Engineer: The target is a HEAT repeat-containing protein from Marinilabiliaceae: MDWQYQLDKLFETVSKEEVVLFISSHPGEIPNMIKIIKQSSEKSAWRAAWIIDLIYRDKPSLIKPYIKELLNILLETPYNGVRRSLLKIIQSEPPSATEDGRLLDKCFRWIVSPTIPTAVRVHAMHYISQLLPSYPELKNEFILCLETALNDENKGIKTKARNLLKQIEQVGVP

The starting antibody Fv, numbered sequentially along each chain, is: VH: QVQLQQSGAELVRPGTSVKVSCKASGYTFTFDLFEWIKQRPGQGLEWIGVINAYFLKTNYNEKFRVKATLTADKSSSTAYMQLSSLTSDDSAVYFCARNFLEYWGQGTLVTVSA VL: DIVMTQAAPSVPVTPGESVSISCRSSKSLLSSDGYNDLFWFLQRPGQSPQVLIYRASNRISGVPDRFSGSGSGTAFTLRISRVEAEDVGVYYCMQDLKPPYTFGSGTRLEIK

Structure prediction before any mutation:
């Protein structure tokens, strides 16, 4: 039977914490989980991405070998639940491991899009902010993007945007 | 490659108990789930329940909750089913299965006779 | 409990012909993930059941492609093309949407 079926049925008998413990004790199965994220229905894909994020939070060394693959999936996925988990992982890694012009473009678009979930937009702001030391030429566009976000109805978006604008002002000379 | 070897046939008296074993061999990296199925002679199949041998968690068909007790020993890859207070209605072939019913044992005939 | 009904207790077939075996459930087997949670098994005389199909249409590795499953919701069909002598036995459907998992009463495939 395929891995997607087995994972879906396992949730009928054990908790997500138990699934995380099981996969972490069998790290050779991580590629199978990543395949589910790429190839499966929305619910299966976001549950698999969620499990990968939980493993990353506990034992990041198990997931680090797959960061480039996860980035490529993040670029292609139509699913917001997958975007949330994968961008959370990507923005937690060093910029040198995750810098990508295609992802940068998507993050600028996501930040100002009301159809994108708050968590994804916040993670996108964080991702771009980490690139500023290496790519100061992004500063002006990012400031405009953040100023637009200050008008957002969502308090979390406004707060993140305000904090980042303050950080840029405090550190920025020229 | 996955193989399930069940214990031999049992002839027992009403009111007693019997314990059927199921030993798994061969590699499986999927979950440590053992399922049990009852088949009465000339009749269909009934799902008894499942045990996760890694976490020792069980889920029973309510019909069998009092009748059957599922246990497992992870170190020997062996699952057990104990049937209690046996009656003639318990006479059947009992199968263990693994990997969500993909692999089946050979069955164990239990005969309850007066 | 979900009741599984196989209306035909037996189906005769001439070797080389195709046959269909029907199964109905008392409730929709469509899961929240968009899958139909239905198994097909074959039990040959004196043997343990063998899984042929899961999720209504997914063949188990090693099962010939002349076996195919179809259907959705409450009505399901196992089709066997070019029936061979080794296909003789009792075919069971089973739902695995919700415990307790429940089986149909079986349909015996008989060679004419």
């Amino acid at each position: 039977m395929d891995w997607q079926y087995q994972l879906d049925k396992l949730f009928e008998t054990v908790s997500k914490e138990e699934v995380v413990l099981f996969i972490s004790s069998h790290p050779g199965e991580i590629p199978n989980m990543i395949k589910i994220i790429k190839q499966s229905s929305e619910k299966s894909a976001w549950r698999a991405a969620w499990i990968i994020d939980l493993i990353y939070r506990d034992k990041p060394s198990l997931i680090k070998p797959y960061i480039k693959e996860l980035l490529n999936i993040l670029l292609e996925t139509p699913y917001n639940g997958v975007r949330r988990s994968l961008l959370k992982i990507i923005q937690s890694e060093p910029p040198s491991a995750t810098e990508d012009g295609r992802l940068l473009d998507k993050c600028f678009r996501w930040i100002v899009s009301p159809t994108i979930p708050t968590a994804v937009r916040v993670h996108a702001m964080h991702y771009i902010s980490q690139l500023l030391p290496s790519y100061p030429e992004l500063k002006n566009e990012f400031i405009l993007c953040l100023e637009t976000a200050l008008n957002d109805e969502n308090k979390g978006i406004k707060t993140k945007a305000r904090n980042l604008l303050k950080q840029i002002e405090q550190v920025g000379v020229p | 490659q996955v193989q399930l070897q069940q214990s031999g046939a049992e002839l027992v008296r009403p009111g007693t108990s019997v314990k059927v074993s199921c030993k798994a061999s061969g590699y499986t990296f999927t979950f440590d789930l053992f399922e049990w199925i009852k088949q009465r002679p000339g009749q269909g199949l009934e799902w008894i329940g499942v045990i996760n041998a890694y976490f020792l968690k069980t889920n029973y068909n309510e019909k069998f909750r009092v009748k059957a007790t599922l246990t497992a020993d992870k170190s020997s890859s062996t699952a057990y089913m104990q049937l209690s207070s046996l009656t003639s209605d318990d006479s059947a072939v009992y199968f263990c299965a693994r990997n969500f019913l993909e692999y089946w044992g050979q069955g164990t005939l239990v005969t309850v006779s007066a | 409990d979900i009741v599984m009904t196989q209306a035909a207790p037996s189906v005769p077939v001439t070797p080389g012909e195709s046959v269909s075996i029907s199964c109905r459930s008392s409730k929709s087997l469509l899961s929240s993930d968009g899958y139909n949670d239905l198994f097909w098994f074959l039990q040959r005389p004196g043997q343990s059941p063998q899984v042929l199909i899961y999720r209504a249409s997914n063949r188990i590795s090693g099962v010939p492609d002349r076996f195919s499953g179809s259907g959705s919701g409450t009505a399901f069909t196992l089709r066997i093309s070019r029936v061979e002598a080794e296909d003789v036995g009792v075919y069971y459907c089973m739902q695995d949407l919700k415990p307790p998992y429940t089986f149909g009463s079986g349909t015996r495939l008989e060679i004419k």

Analyst: Every structure and effect discussed here is a computed prediction rather than a measurement.

Engineer: In the heavy chain, H:Leu56 has no steady target contact. Would the H:L56G variant bind better or worse than the starting parent sequence?

Analyst: Neither; it is predicted to bind about the same. Glycine makes no steady contact either, so this side chain probably matters little.

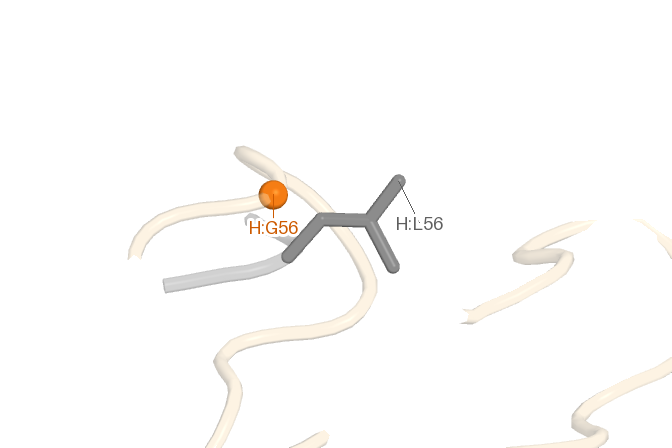
H:L56G is shown with the old side chain gray and the new one orange; target residues, blue in close-ups, are too distant to appear. Only one of the repeated predictions is pictured each time, with dashes for its possible hydrogen bonds; the text goes by what most predictions agree on, which may be fewer bonds.

Engineer: H:Phe100 packs against target Met1, Tyr5, Gln6 and Lys9, and the light chain's L:Ser32 hydrogen-bonds to target Lys43. Tell me whether H:F100Q+L:S32W leaves binding better or worse.

Analyst: Worse, by prediction, with no reliable pose to inspect. A polar glutamine or a bulky tryptophan might fit poorly, but their effects cannot be separated.

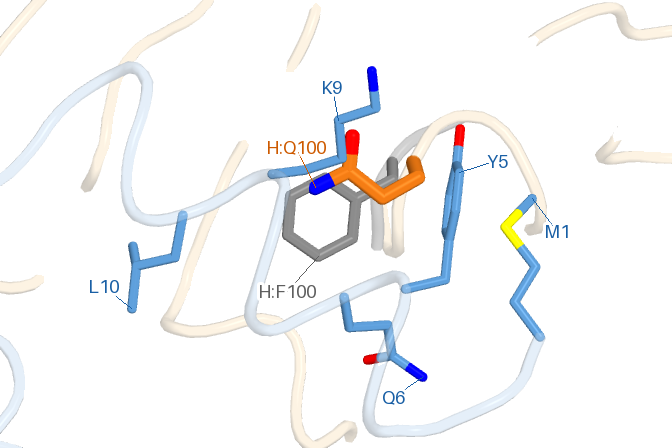
H:F100Q is shown with target Met1, Tyr5, Gln6, Lys9 and Leu10.

Engineer: H:Tyr54 grazes target Ser25. L:Tyr54, a framework residue, packs against target Met1, Asp2 and Tyr5, and hydrogen-bonds to Asp2's side chain and backbone. Does H:Y54S+L:Y54I reduce affinity?

Analyst: Yes, predicted affinity decreases, and the candidate's placement is uncertain. L:Tyr54 has more contacts to lose, though either mutation could be responsible.

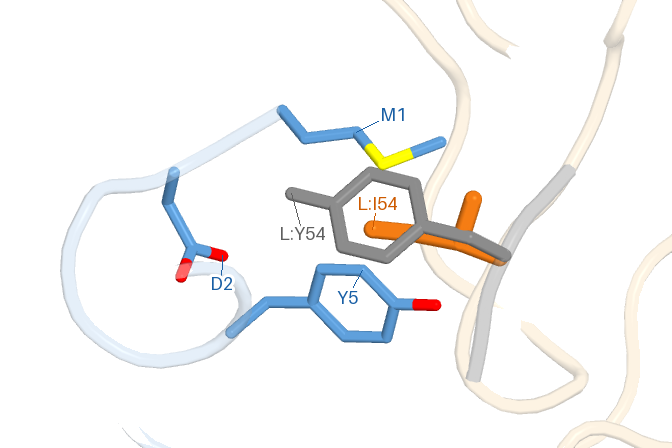
L:Y54I is laid onto the parent's pose beside target Met1, Asp2 and Tyr5.

Engineer: Would L:Y54N alone, replacing that same tyrosine at the target's N-terminus, bind better or worse than the parent sequence?

Analyst: Far worse in the prediction, and no dependable pose emerges. Asparagine can hydrogen-bond, but probably lacks the ring's reach and packing surface.

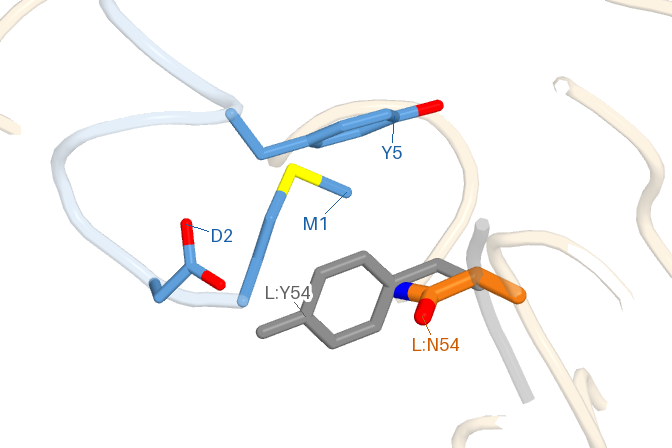
L:Y54N is shown with target Met1, Asp2 and Tyr5.

Engineer: H:Asn59, in CDR-H2, makes no consistent target contact. Tell me how H:N59Q leaves binding.

Analyst: Modelled binding looks about equal, so the parent sequence stays. Glutamine is longer but still finds no steady partner.

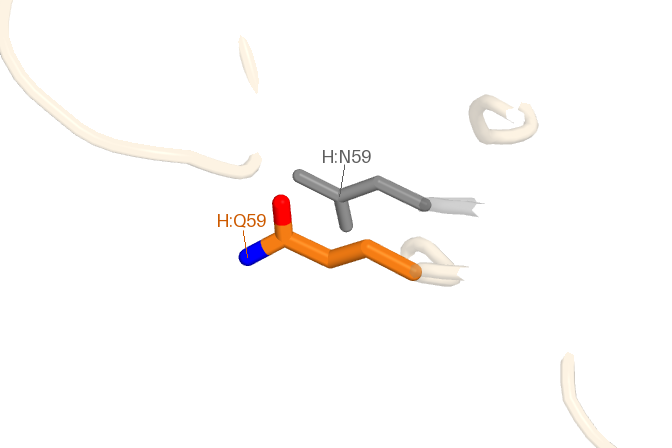
H:N59Q is shown with no target residue near enough to draw.

Engineer: L:Y54M puts methionine where the tyrosine meets target Met1, Asp2 and Tyr5. Does it reduce affinity?

Analyst: Yes, computed affinity falls, and the pose is unresolved. Methionine is hydrophobic but has neither ring nor hydroxyl, suggesting that hydrophobicity alone is insufficient here.

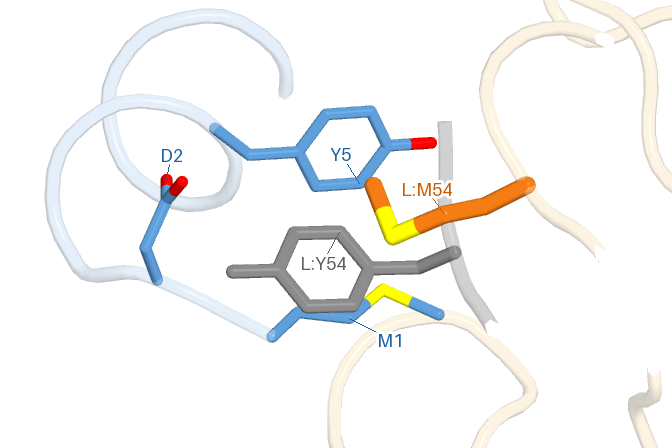
L:Y54M is shown with target Met1, Asp2 and Tyr5.

Engineer: H:Phe29 has no steady contact, while L:Arg55 rests against target Tyr5 and forms a salt bridge with target Asp8. Would H:F29Y+L:R55H bind better or worse?

Analyst: Worse, as predicted without a trustworthy pose. Histidine, shorter and mostly neutral, would plausibly lose the salt bridge, but H:F29Y may contribute too.

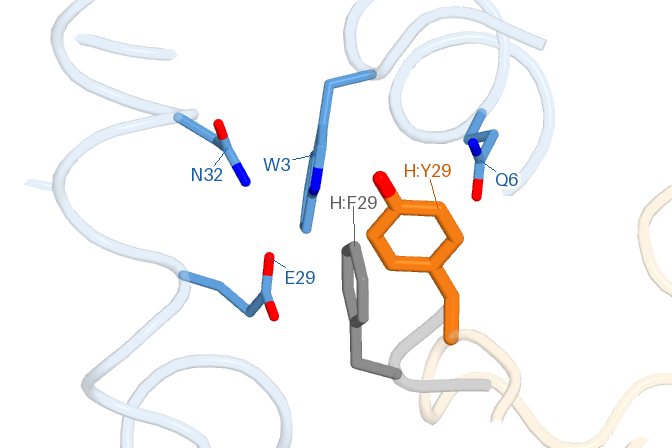
H:F29Y is laid onto the parent's pose near target Trp3, Gln6, Glu29 and Asn32.

Engineer: H:Asn52 only brushes target Leu10 and Val14, and H:Asn59 lacks a partner. Tell me whether H:N52M+H:N59Q leaves binding better or worse.

Analyst: Better, by prediction, so this becomes the parent sequence. H:Met52 packs against target Thr13, which H:Gln59 just reaches. Since H:N59Q alone changes little, methionine is the likely contributor, perhaps because its longer, nonpolar side chain suits this largely hydrophobic patch.

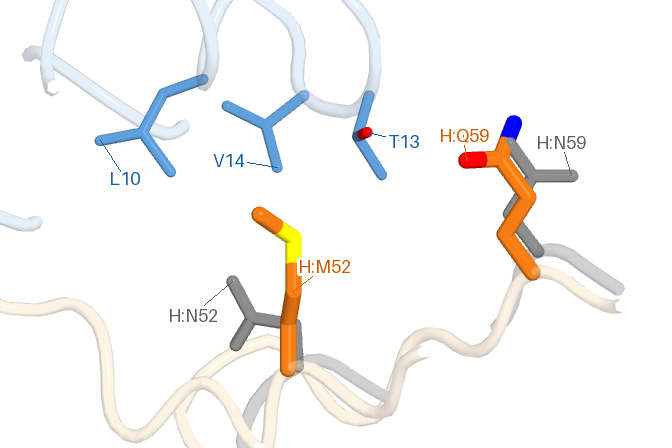
H:N52M+H:N59Q is shown with target Leu10, Thr13 and Val14.

Engineer: H:Phe55 now lies against target Val14, Glu18 and Phe22, and L:Tyr54 keeps its packing and its hydrogen bonds to target Asp2. Does H:F55Y+L:Y54F reduce affinity?

Analyst: Yes, expected affinity drops. H:Tyr55 gains a hydrogen bond to the backbone of target Glu18 but leaves Phe22. L:Phe54 keeps target Met1 and Tyr5 but loses Asp2. The missing light-chain hydroxyl is a plausible cause, though this pair doesn't isolate it.

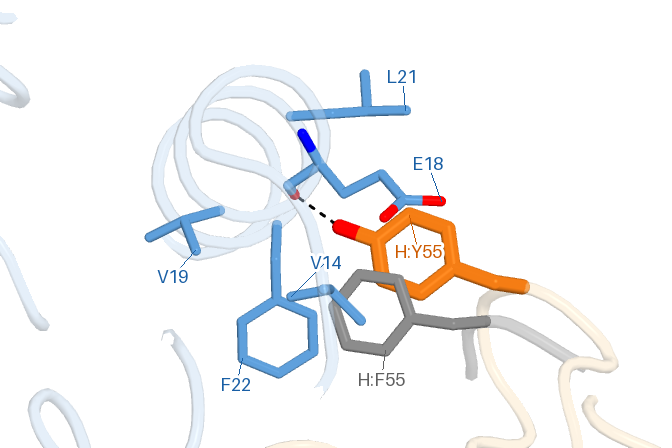
H:F55Y is shown with target Val14, Glu18, Val19, Leu21 and Phe22.

Engineer: H:Phe100, in CDR-H3, still sits among target Met1, Tyr5, Gln6 and Lys9. Would H:F100V bind better or worse?

Analyst: Far better in the prediction, and it becomes the parent sequence. Valine touches the same residues, while H:Phe29, H:Phe31 and H:Leu33 gain packing against target His26, Leu7 and Lys9, respectively. Some other contacts go, including that of H:Met52 with target Thr13. A smaller hydrophobic side chain may let CDR-H1 settle closer.

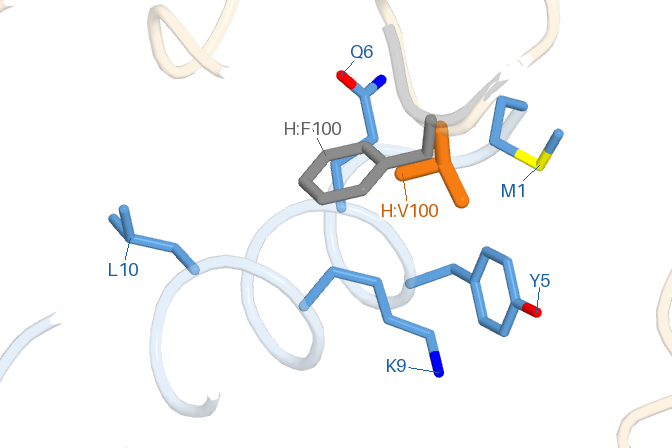
H:F100V is shown with target Met1, Tyr5, Gln6, Lys9 and Leu10.

Engineer: H:Leu33 now contacts target Lys9, Leu10 and Thr13, and H:Met52 contacts target Leu10, Val14 and Phe22. Tell me how H:L33V+H:M52N leaves binding.

Analyst: Modelled binding is far worse. Both shorter residues merely skim the target, and H:Phe31 loses its packing against target Trp3 and Gln6. The patch around target Leu10 seems to need nonpolar reach, though each mutation's share is unknown.

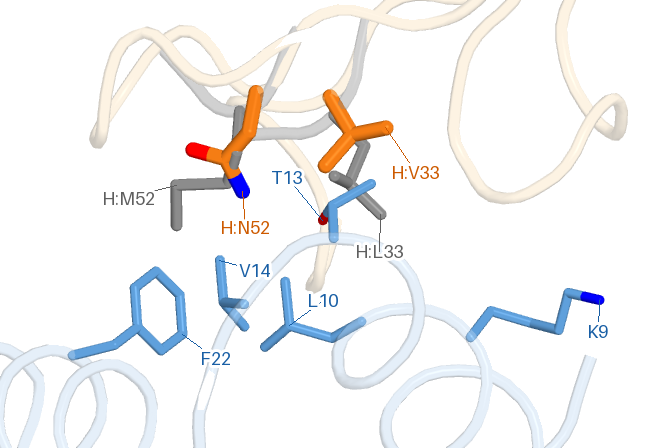
H:L33V+H:M52N is shown with target Lys9, Leu10, Thr13, Val14 and Phe22.

Engineer: H:Phe34 has no steady contact, and H:Gln59 lightly touches target Glu12 and Thr13. Does H:F34Y+H:Q59R reduce affinity?

Analyst: No, predicted affinity increases, and both mutations enter the parent sequence. H:Arg59 hydrogen-bonds to the backbone of target Glu12, while H:Tyr34 finds no target partner. Arginine's reach may help, but an indirect effect of the tyrosine remains possible.

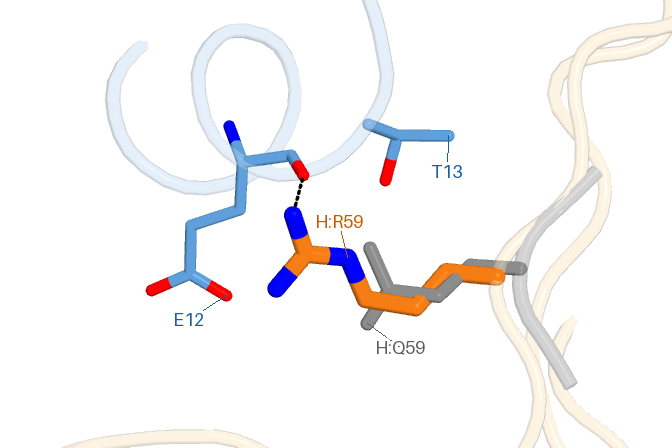
H:Q59R is shown with target Glu12 and Thr13.

Engineer: L:Ser32 hydrogen-bonds to target Lys43. L:Asp96 hydrogen-bonds to target Tyr5 and holds target Lys9 through packing, a salt bridge and a backbone hydrogen bond. Would L:S32G+L:D96Y bind better or worse?

Analyst: Neither; predicted binding is about the same, so the parent sequence stays. Glycine loses the Lys43 bond, and L:Tyr96 keeps only the packing and backbone bond to Lys9. L:Tyr35 and L:Asp37 pick up contacts with target Tyr5, which may compensate.

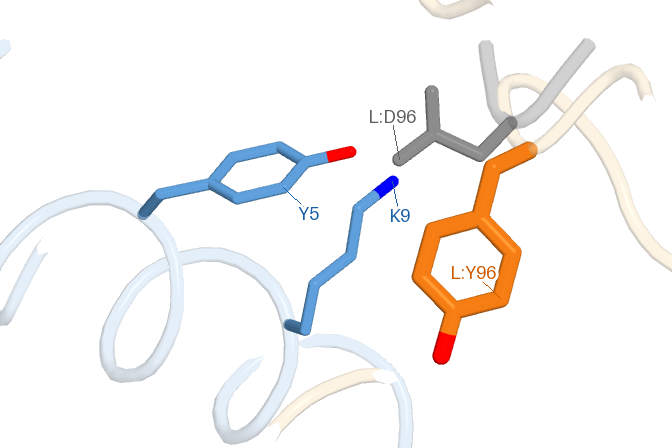
L:D96Y is shown with target Tyr5 and Lys9.

Engineer: H:Asp32, in CDR-H1, grazes target Phe22. Tell me whether H:D32P leaves binding better or worse.

Analyst: Worse, by prediction. Proline packs against Phe22 and H:Asn99 gains a hydrogen bond to target Gln6, so the contacts don't explain the decline. Proline might strain the loop.

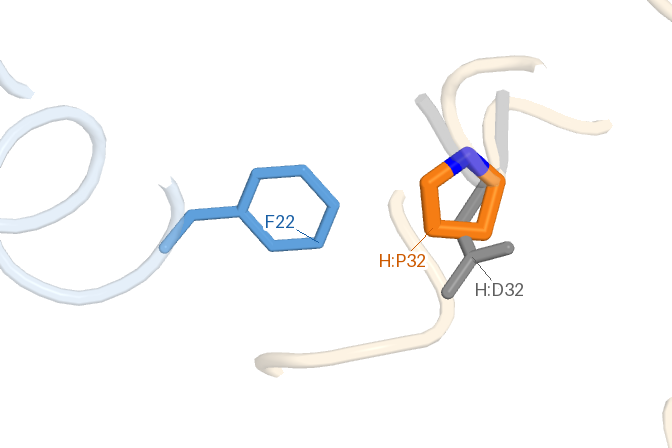
H:D32P is shown with target Phe22.

Engineer: Which candidate is best overall?

Analyst: The one carrying H:F34Y+H:N52M+H:N59R+H:F100V relative to the start. It is predicted to bind far better than the starting antibody, with a confidently modelled interface. Its sequence is: VH: QVQLQQSGAELVRPGTSVKVSCKASGYTFTFDLYEWIKQRPGQGLEWIGVIMAYFLKTRYNEKFRVKATLTADKSSSTAYMQLSSLTSDDSAVYFCARNVLEYWGQGTLVTVSA VL: DIVMTQAAPSVPVTPGESVSISCRSSKSLLSSDGYNDLFWFLQRPGQSPQVLIYRASNRISGVPDRFSGSGSGTAFTLRISRVEAEDVGVYYCMQDLKPPYTFGSGTRLEIK

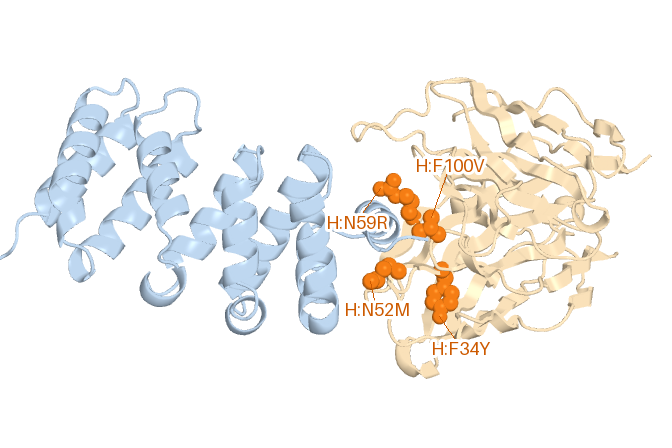
The whole final complex shows the target in pale blue, the binder in pale orange, and side chains that differ from the start as orange spheres.

Engineer: What does this target want from a binder?

Analyst: The predictions favor hydrophobic coverage of the helical surface around target Leu10, Val14 and Phe22, supplied by H:Leu33 and H:Met52 alongside the rings of H:Phe29, H:Phe31, H:Tyr54 and H:Phe55. Among target Met1, Tyr5, Gln6 and Lys9, they prefer compact H:Val100 to phenylalanine. They also favor long H:Arg59 reaching the backbone of target Glu12, at least together with H:Tyr34.

On the light chain, they favor L:Tyr54, with its ring against target Met1 and Tyr5 and its hydrogen bond to Asp2, and probably positively charged L:Arg55 opposite target Asp8. L:Ser32 and L:Asp96 appear more tolerant of change. The predictions argue against replacing L:Tyr54, shortening H:Leu33 and H:Met52 together, or swapping H:Asp32 for proline.